# Mutational analysis of a nanobody against a Flavobacterium GLPGLI family protein

Target GLPGLI family protein: MKIKCFLFLLMLASINQSYSQTLKSILTETPLKGIGDETELSKKAAKPMTFSYVYSANKSIQNLISIEKSSIDTIYIEKYGNKYETTSTVNRSSSITYFKNFDLKKYKVLFTRNEKDTNVKEILPSFNWKLIDESKTINGYTCKKATTRNTAFNSNQSIVAWYTEDIFINDGPMHYNGLPGFIIQIEIDDNSILTFDKLVFNKENTAIEEPNNSAPELSFSDYLRQGTK

Starting nanobody: EVQLVESGGGLVQPGGSLTLSCAASGFTFGIFADAWYRQAPGKKRELVAGILDDGETEYDDSVKGRFTISRDNAKNSVYLQMNSLRAEDTAVYYCARYEYDVFLGWQLVWGQGTLVTVSS

Computed backbone of the complex, before any changes:
């Protein structure tokens, strides 16, 4: 019997190959125009917003780093040179978090305004991207152009995306996703540009926990109904 | 979604005065500027007056010294006091708000407009 002297053990190394890739970045939203044509008002109102961004293990989280605004309430209700000025300084402390779980197709937006928390959950929006044969370099990445119309959240916005196939993460700013690569830049109508910069890659996973706050988790439609009460 | 509704337009004689009001309703994350625009027949819409979130104001040269913009955050309202009105001030006046929507980003919101006619 020829089989008794043959012992071949395939050493099945349990290679749980996690292709974990952690991307950390800074996202800046820059208003393109303020109110009306290139007035001093529009230039002063057009303040950039900056977010931290982390992607790991089919999740991403985007957090507002800072936007501090002070307002002065002024009431001018008078004629013939008499005016009454009522002033108060209000600091607009705020937080905004965008969370995506691609495994669950979950999207969450959490924000705090004037000490009131809001928590909105939706199915992660999908997009009908039109791929365009145009490229440019953004922050050292060769990017391709795609366009779509954003109809999520009762909107109707023209979107231009610049995505790189050099980064194998099919994510983007806010709810944008679904291009074959990483969305380095989004242009929203003629209003603003969102651009990722300072991209840092790590081989190790970073735990991204689903964010929560004190507010009940609402659908977008339920959130809108609260605004009408 | 913020809605802006103007009121206070009407017919006035040259040299007269009007106060325009703009009531805002709905929720917003942050307001960065409010403004009044006007559009005369056959002309472009143009900035008349603006007020930043810090209270800084800007005026078109044609209205400086005659018009005053103000904001009452408690009433969520913006005003335009118009004095020494002239025929060339005849236009539809629009309220506008530059704000941030956490779902959609930066938004410029417009009211429907109120007509001001300066005529004898």
């Amino acid at each position: 019997m020829k089989i008794k002297c043959f012992l071949f053990l395939l050493m099945l190394a349990s290679i749980n190959q996690s292709y974990s890739q952690t991307l950390k970045s800074i996202l800046t939203e820059t208003p393109l125009k303020g109110i009306g044509d290139e007035t001093e008002l529009s230039k002063k109102a057009a303040k950039p917003m900056t977010f931290s961004y982390v992607y790991s293990a089919n999740k991403s989280i985007q957090n507002l780093i800072s936007i501090e605004k002070s307002s002065i309430d002024t009431i001018y209700i008078e004629k013939y040179g008499n005016k009454y000025e009522t002033t108060s300084t209000v600091n607009r402390s705020s937080s905004i978090t965008y969370f995506k779980n691609f495994d669950l197709k979950k999207y969450k937006v959490l924000f705090t305004r004037n000490e009131k928390d809001t928590n909105v959950k939706e199915i992660l929006p999908s997009f009908n991207w039109k791929l365009i044969d145009e490229s440019k370099t953004i922050n050292g990445y060769t990017c391709k152009k795609a366009t779509t119309r954003n109809t999520a959240f009762n909107s109707n916005q023209s979107i231009v995306a610049w995505y790189t196939e050099d980064i194998f993460i099919n994510d983007g700013p806010m709810h944008y996703n679904g291009l074959p690569g990483f969305i380095i830049q989004i242009e929203i109508d003629d209003n603003s540009i969102l651009t990722f910069d300072k991209l840092v890659f790590n081989k190790e996973n970073t735990a991204i926990e689903e964010p929560n706050n004190s507010a009940p988790e609402l659908s977008f439609s339920d959130y809108l109904r609260q605004g009408t009460k | 979604e913020v809605q802006l509704v103007e009121s206070g337009g009407g017919l006035v004689q040259p040299g007269g005065s009007l106060t325009l009001s703009c009531a805002a309703s709905g929720f917003t994350f942050g307001i960065f500027a409010d403004a009044w625009y006007r559009q005369a027949p056959g002309k472009k819409r143009e900035l008349v007056a603006g007020i930043l979130d810090d209270g800084e104001t800007e005026y078109d040269d044609s209205v400086k010294g005659r018009f005053t913009i103000s904001r009452d955050n408690a009433k969520n309202s913006v005003y335009l006091q118009m004095n020494s009105l002239r025929a060339e001030d005849t236009a539809v006046y629009y309220c506008a708000r530059y704000e941030y929507d956490v779902f959609l980003g930066w938004q410029l919101v417009w009211g429907q407009g109120t007509l001001v006619t300066v005529s004898s």

The site comprised a hydrophobic strand surface (target Ile96, Val109, Phe111) bordered by Arg113, a patch around Glu29, Pro31 and Met49, and helical residues Leu41, Lys44 and Ala45. CDR1 and CDR3 shared the hydrophobic surface, CDR3 covered the patch, and CDR2 met the helix. All structures and binding effects described here were computed rather than measured. Residues are numbered sequentially along each chain, and all mutations were in the nanobody.

1. The first round tested E56D/E58H in CDR2. Glu56 formed a salt bridge with target Lys44, and Glu58 hydrogen-bonded to the backbone of target Glu40 and Leu41. The pair was predicted to be tolerated, without gain, so the starting design remained the parent sequence. His58 lost the hydrogen bonds but touched Leu41, and Asp56 kept the salt bridge, which may have sufficed.

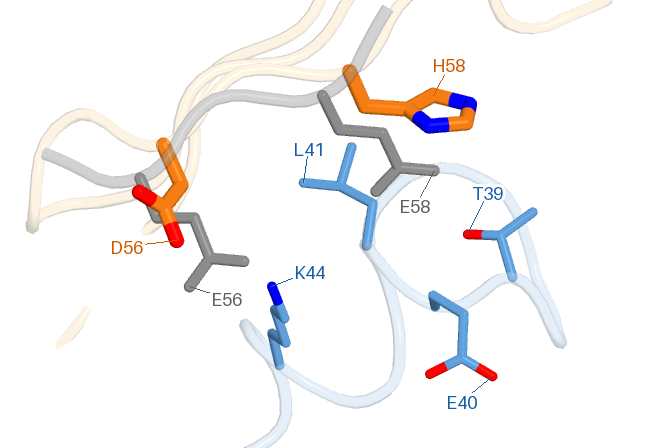
E56D/E58H near target Glu40, Leu41 and Lys44, with old side chains gray, new ones orange and target residues blue. Here and below, any dashes link polar atoms that lie close in one sampled model; a bond that most other predictions lack is treated as absent in the text.

2. D54G/Y98L altered CDR2 Asp54, which grazed target Ser70 and Ile72, and CDR3 Tyr98, which rested on target Ala45. Predicted binding was about the same, and neither mutation was kept. Leu98 contacted target Gly34 and Ala45, suggesting that an aliphatic side chain could replace the ring.

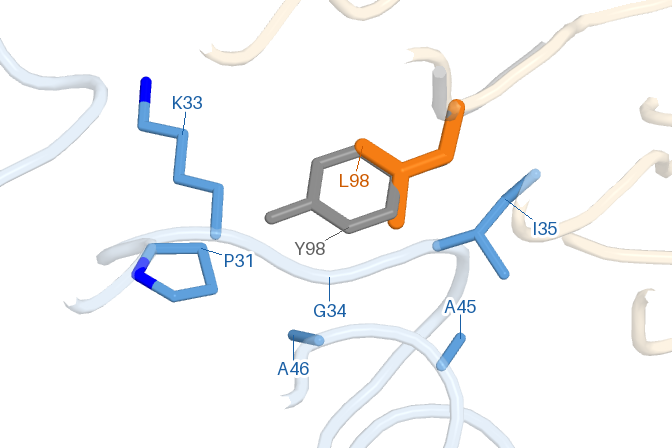
Y98L near target Gly34 and Ala45.

3. L52N/Y98L repeated that CDR3 mutation and replaced CDR2 Leu52, which lay against target Leu41, Lys44 and Ala45. The modelled effect was neutral, and the parent sequence stood. Asn52 retained only Ala45, but a new salt bridge from binder Asp54 to target Lys47 may have compensated.

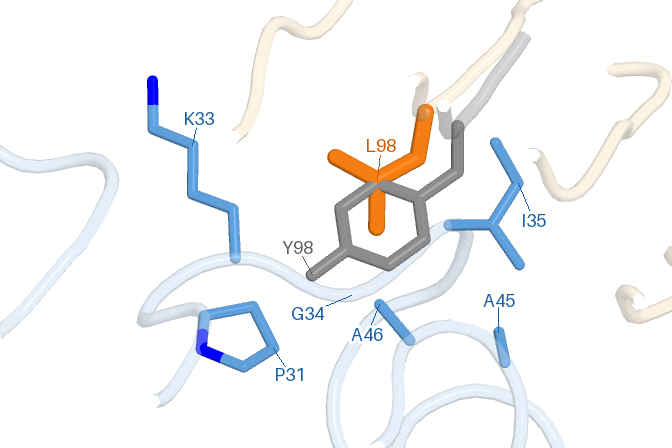
Y98L beside target Gly34, Ile35 and Ala46.

4. F32E/E58V changed CDR1 Phe32, which touched target Lys69, and the backbone-bonding Glu58. This pair was predicted to be tolerated but was not adopted. Val58 kept only a contact with target Glu40, a loss perhaps offset by a salt bridge from Glu32 to target Lys69.

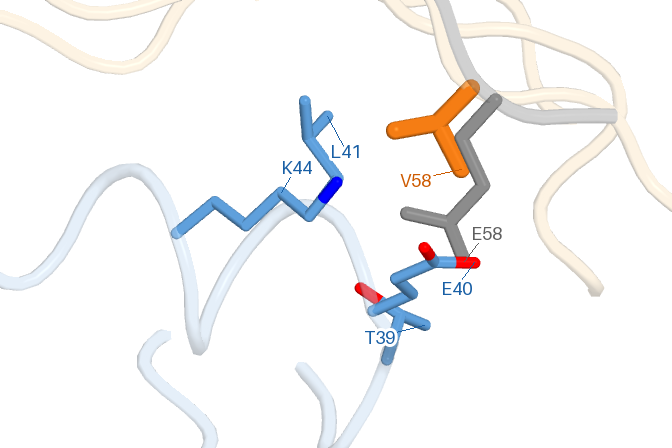
E58V near target Glu40 and Leu41.

5. L52D/V102D placed acids at the helix-facing Leu52 and at CDR3 Val102, which contacted target Ile96, Val109 and Phe111. Predicted binding was weaker, and the mutations were dropped. In a shifted pose, Asp52 and Asp102 paired with target Lys47 and Arg113, respectively. These salt bridges apparently did not repay the hydrophobic contacts lost at binder positions 29 and 102.

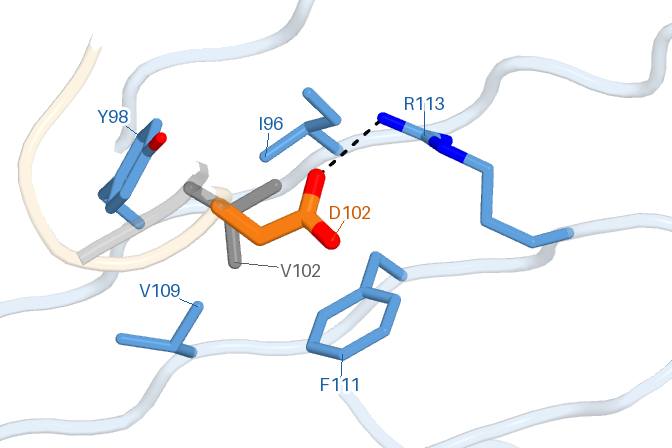
V102D near target Ile96, Phe111 and Arg113.

6. V102K/G105K introduced lysines at Val102, over the hydrophobic surface, and at CDR3 Gly105, which skimmed target Glu29. The combination was predicted to be severely damaging and was discarded. No reliable pose emerged, so contacts could not explain the result, although burying a charge would plausibly be costly.

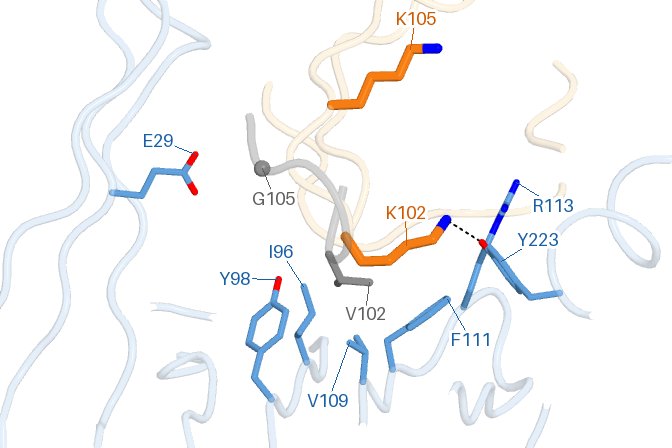
V102K/G105K with target Glu29, Ile96 and Phe111.

7. E56D/L104K shortened the partner of target Lys44 and replaced CDR3 Leu104, which met target Ser155 and Gln157. Predicted binding changed little, leaving the parent sequence in place. Asp56 made no stable contact. Lys104 preserved a main-chain hydrogen bond to target Gln157, which probably depended little on the side chain.

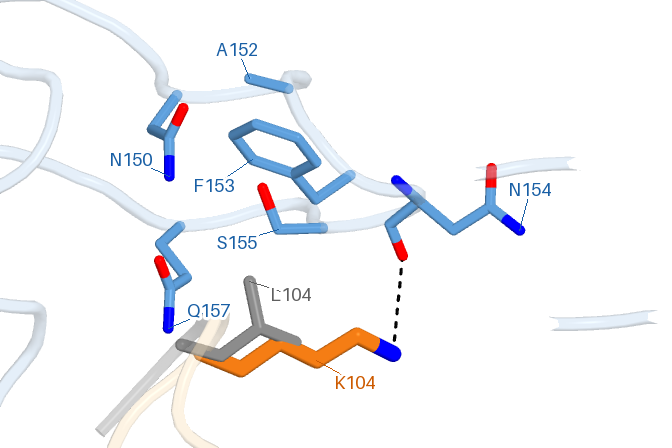
L104K near target Asn154, Ser155 and Gln157.

8. L104T/W106I varied Leu104 again, along with CDR3 Trp106, which covered target Pro31 and Met49. The mutations were predicted to be tolerated and were not retained. Thr104 kept the main-chain bond. Ile106 lost target Met49 but contacted Glu29, Pro31 and Ser192, suggesting that another hydrophobic residue could serve there.

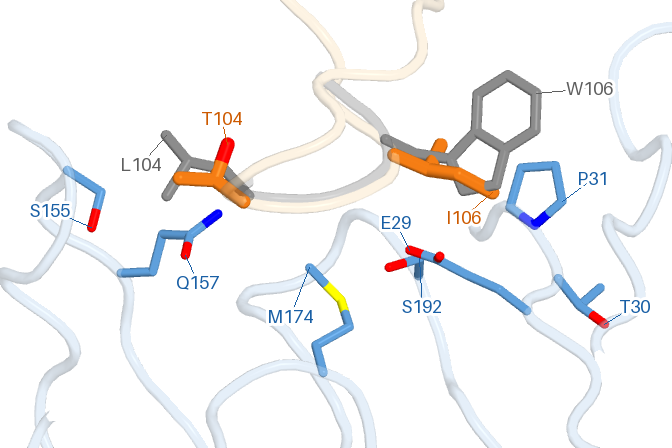
L104T/W106I near target Glu29, Pro31 and Gln157.

9. E58Y/F103T replaced Glu58, beside the helix, and CDR3 Phe103, whose broad contacts included target Val109, Phe111, Phe153 and Phe220. The pair was predicted to be advantageous and entered the parent sequence. Thr103 kept only Phe153, while Tyr58 lay along target Glu40, Leu41 and Lys44 and hydrogen-bonded to the lysine. Fuller helix coverage may have outweighed the lost packing, but neither mutation was tested alone.

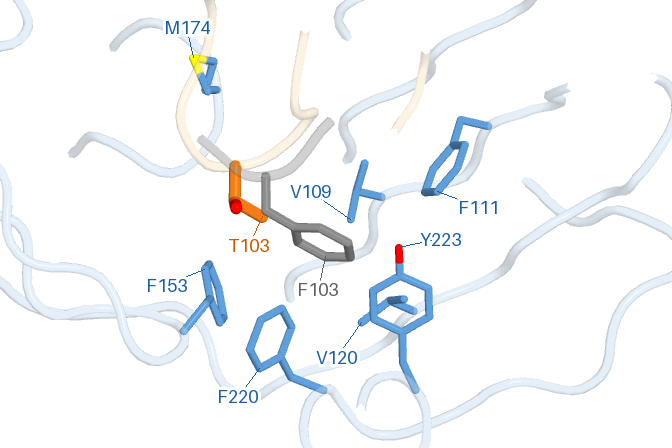
F103T near target Phe111, Phe153 and Phe220.

10. F29W/G105I enlarged CDR1 Phe29, then touching target Leu64, Ser94, Ile96 and Phe111, and Gly105, which brushed target Glu29 and Met174. Predicted binding was much weaker, and the pair was rejected. Trp29 moved to target Val109, Phe111 and Phe220, Ile105 met target Ile188 and Asn191, and binder Tyr58 and Tyr100 lost hydrogen bonds. Added bulk at either position may have displaced the nanobody.

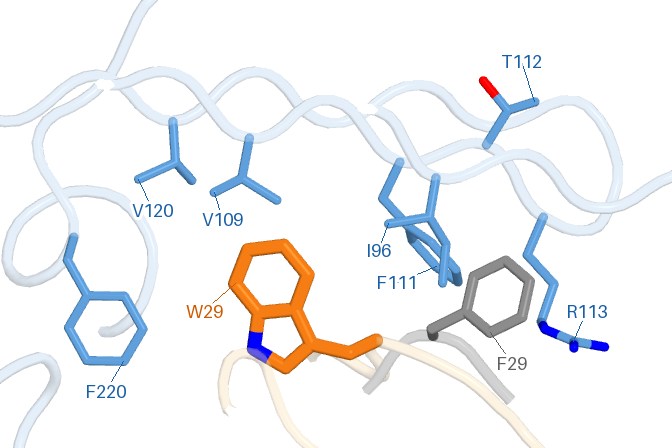
F29W near target Val109, Phe111 and Phe220.

11. A33R/Q107L changed two residues with marginal contacts, CDR1 Ala33 near target Leu41 and Ala45, and CDR3 Gln107 near target Ile35, Gln157 and Asn191. Predicted binding was stronger, and both were carried forward. The pose shifted, with Arg33 hydrogen-bonding to the backbone of target Lys47 and framework Tyr37 to that of target Gly34. Arginine's reach may have helped while Leu107 stayed peripheral, though their effects were not separated.

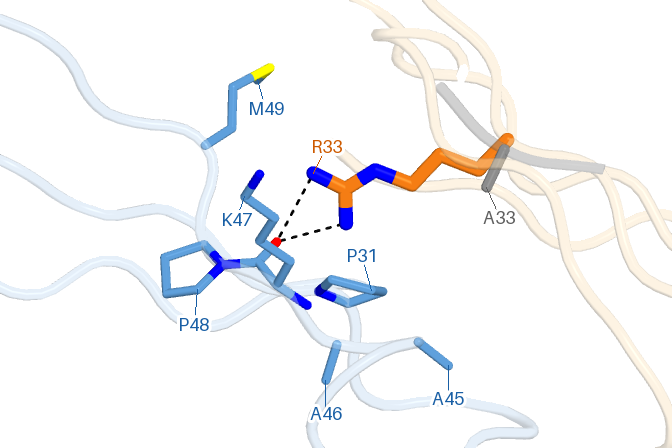
A33R near target Ala45 and Lys47, with the old binder laid onto the new pose.

12. I31N/W106R replaced CDR1 Ile31, on target Met49 and Ser94, and Trp106, now spanning target Glu29, Thr30, Pro31 and Met49. The mutations were predicted to be highly damaging and were dropped. Asn31 kept only Met49. Arg106 formed a salt bridge with target Glu29 but left Thr30 and Met49 as the pose moved, suggesting that charge pairing could not replace the packing.

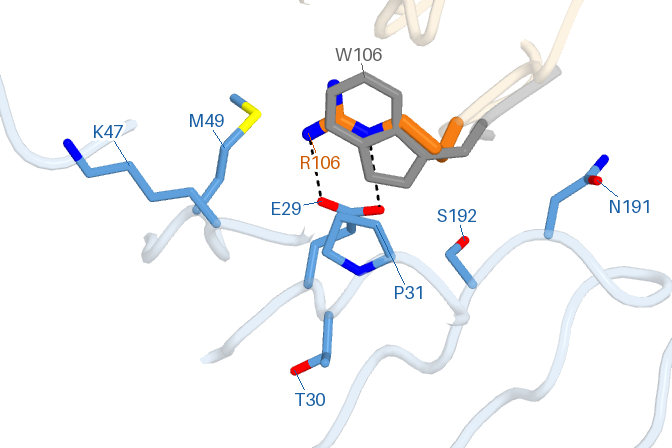
W106R near target Glu29, Pro31 and Met49.

13. I31T/V102P revisited Ile31 and Val102, the latter contacting target Ile96, Tyr98, Val109 and Phe111. Modelled binding weakened, so the parent sequence was unchanged. Thr31 only grazed target Ser93, and Pro102 lost its packing against target Tyr98 and Val109. Reduced hydrophobic coverage in a shifted pose was a likely cause.

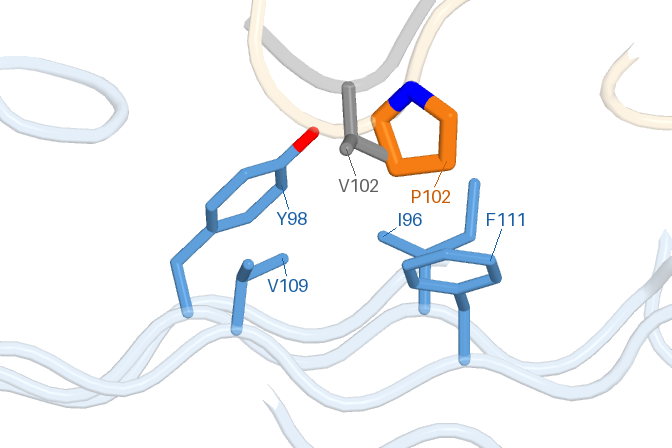
V102P near target Ile96, Tyr98, Val109 and Phe111.

14. G30I/Y100L altered CDR1 Gly30, in slight contact with target Arg113, and CDR3 Tyr100, which hydrogen-bonded to target Glu29 and Tyr98 and touched Met49 and Ile96. Predicted to be advantageous, the pair joined the parent sequence. Leu100 touched only target Glu29, whereas Ile30 reached target Ile96, Phe111 and Arg113. The new nonpolar packing plausibly outweighed the lost hydrogen bonds, although either mutation could have contributed.

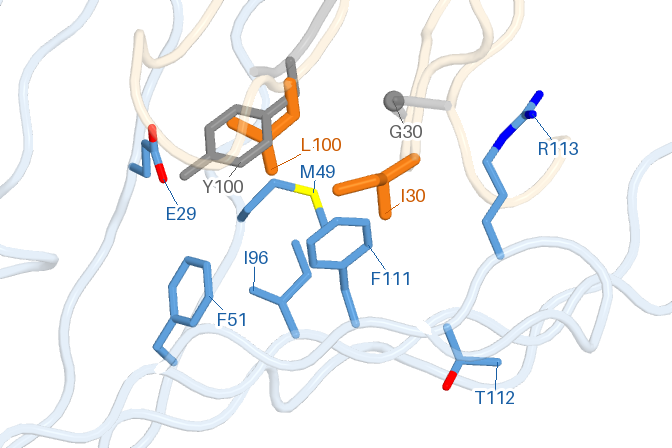
G30I/Y100L near target Glu29, Ile96, Phe111 and Arg113.

15. D53N/W106R changed CDR2 Asp53, which touched target Met49 and made a backbone hydrogen bond with Arg92, together with Trp106 on the Pro31 patch. Predicted binding was far weaker, and neither was kept. Asn53 made little contact, Arg106 again paired with target Glu29, and binder Ile30 left the hydrophobic surface as the pose shifted. Two large losses involving W106R implicated the arginine, without isolating it.

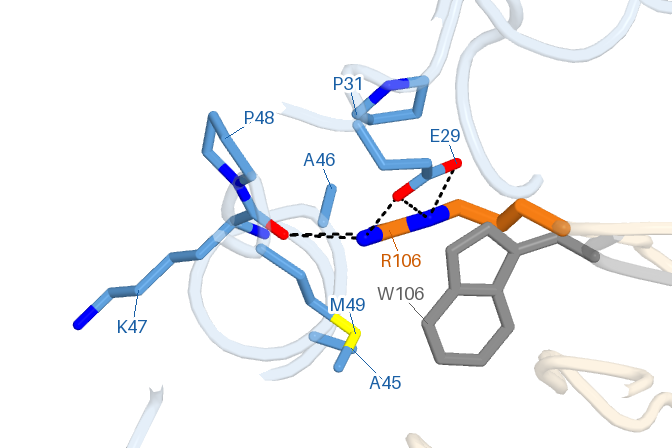
W106R beside target Glu29, Lys47 and Met49.

The best design came from round 14. It carried G30I/A33R/E58Y/Y100L/F103T/Q107L and was predicted to bind far more strongly than the start, through a confidently modelled interface.

Final nanobody: EVQLVESGGGLVQPGGSLTLSCAASGFTFIIFRDAWYRQAPGKKRELVAGILDDGETYYDDSVKGRFTISRDNAKNSVYLQMNSLRAEDTAVYYCARYELDVTLGWLLVWGQGTLVTVSS

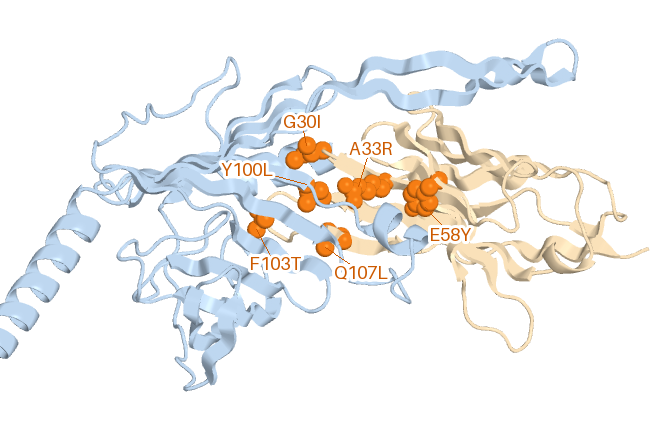
The final complex, with the target pale blue, the nanobody pale orange and side chains that differ from the start as orange spheres.

Overall, the predictions favored hydrophobic side chains at binder positions 30 and 102 over target Ile96 and Phe111, and at positions 31 and 106 around target Met49. They also favored a tyrosine at 58 along the helix and an arginine at 33 reaching the backbone of target Lys47, each introduced alongside another mutation. Binder Asp54 and Glu56 complemented nearby target lysines, although these positions, like 98 and 104, tolerated substitution in earlier rounds. The predictions disfavored combinations that placed charge or proline at 102, arginine at 106, small polar residues at 31, or extra bulk at 29 and 105, even when new salt bridges formed.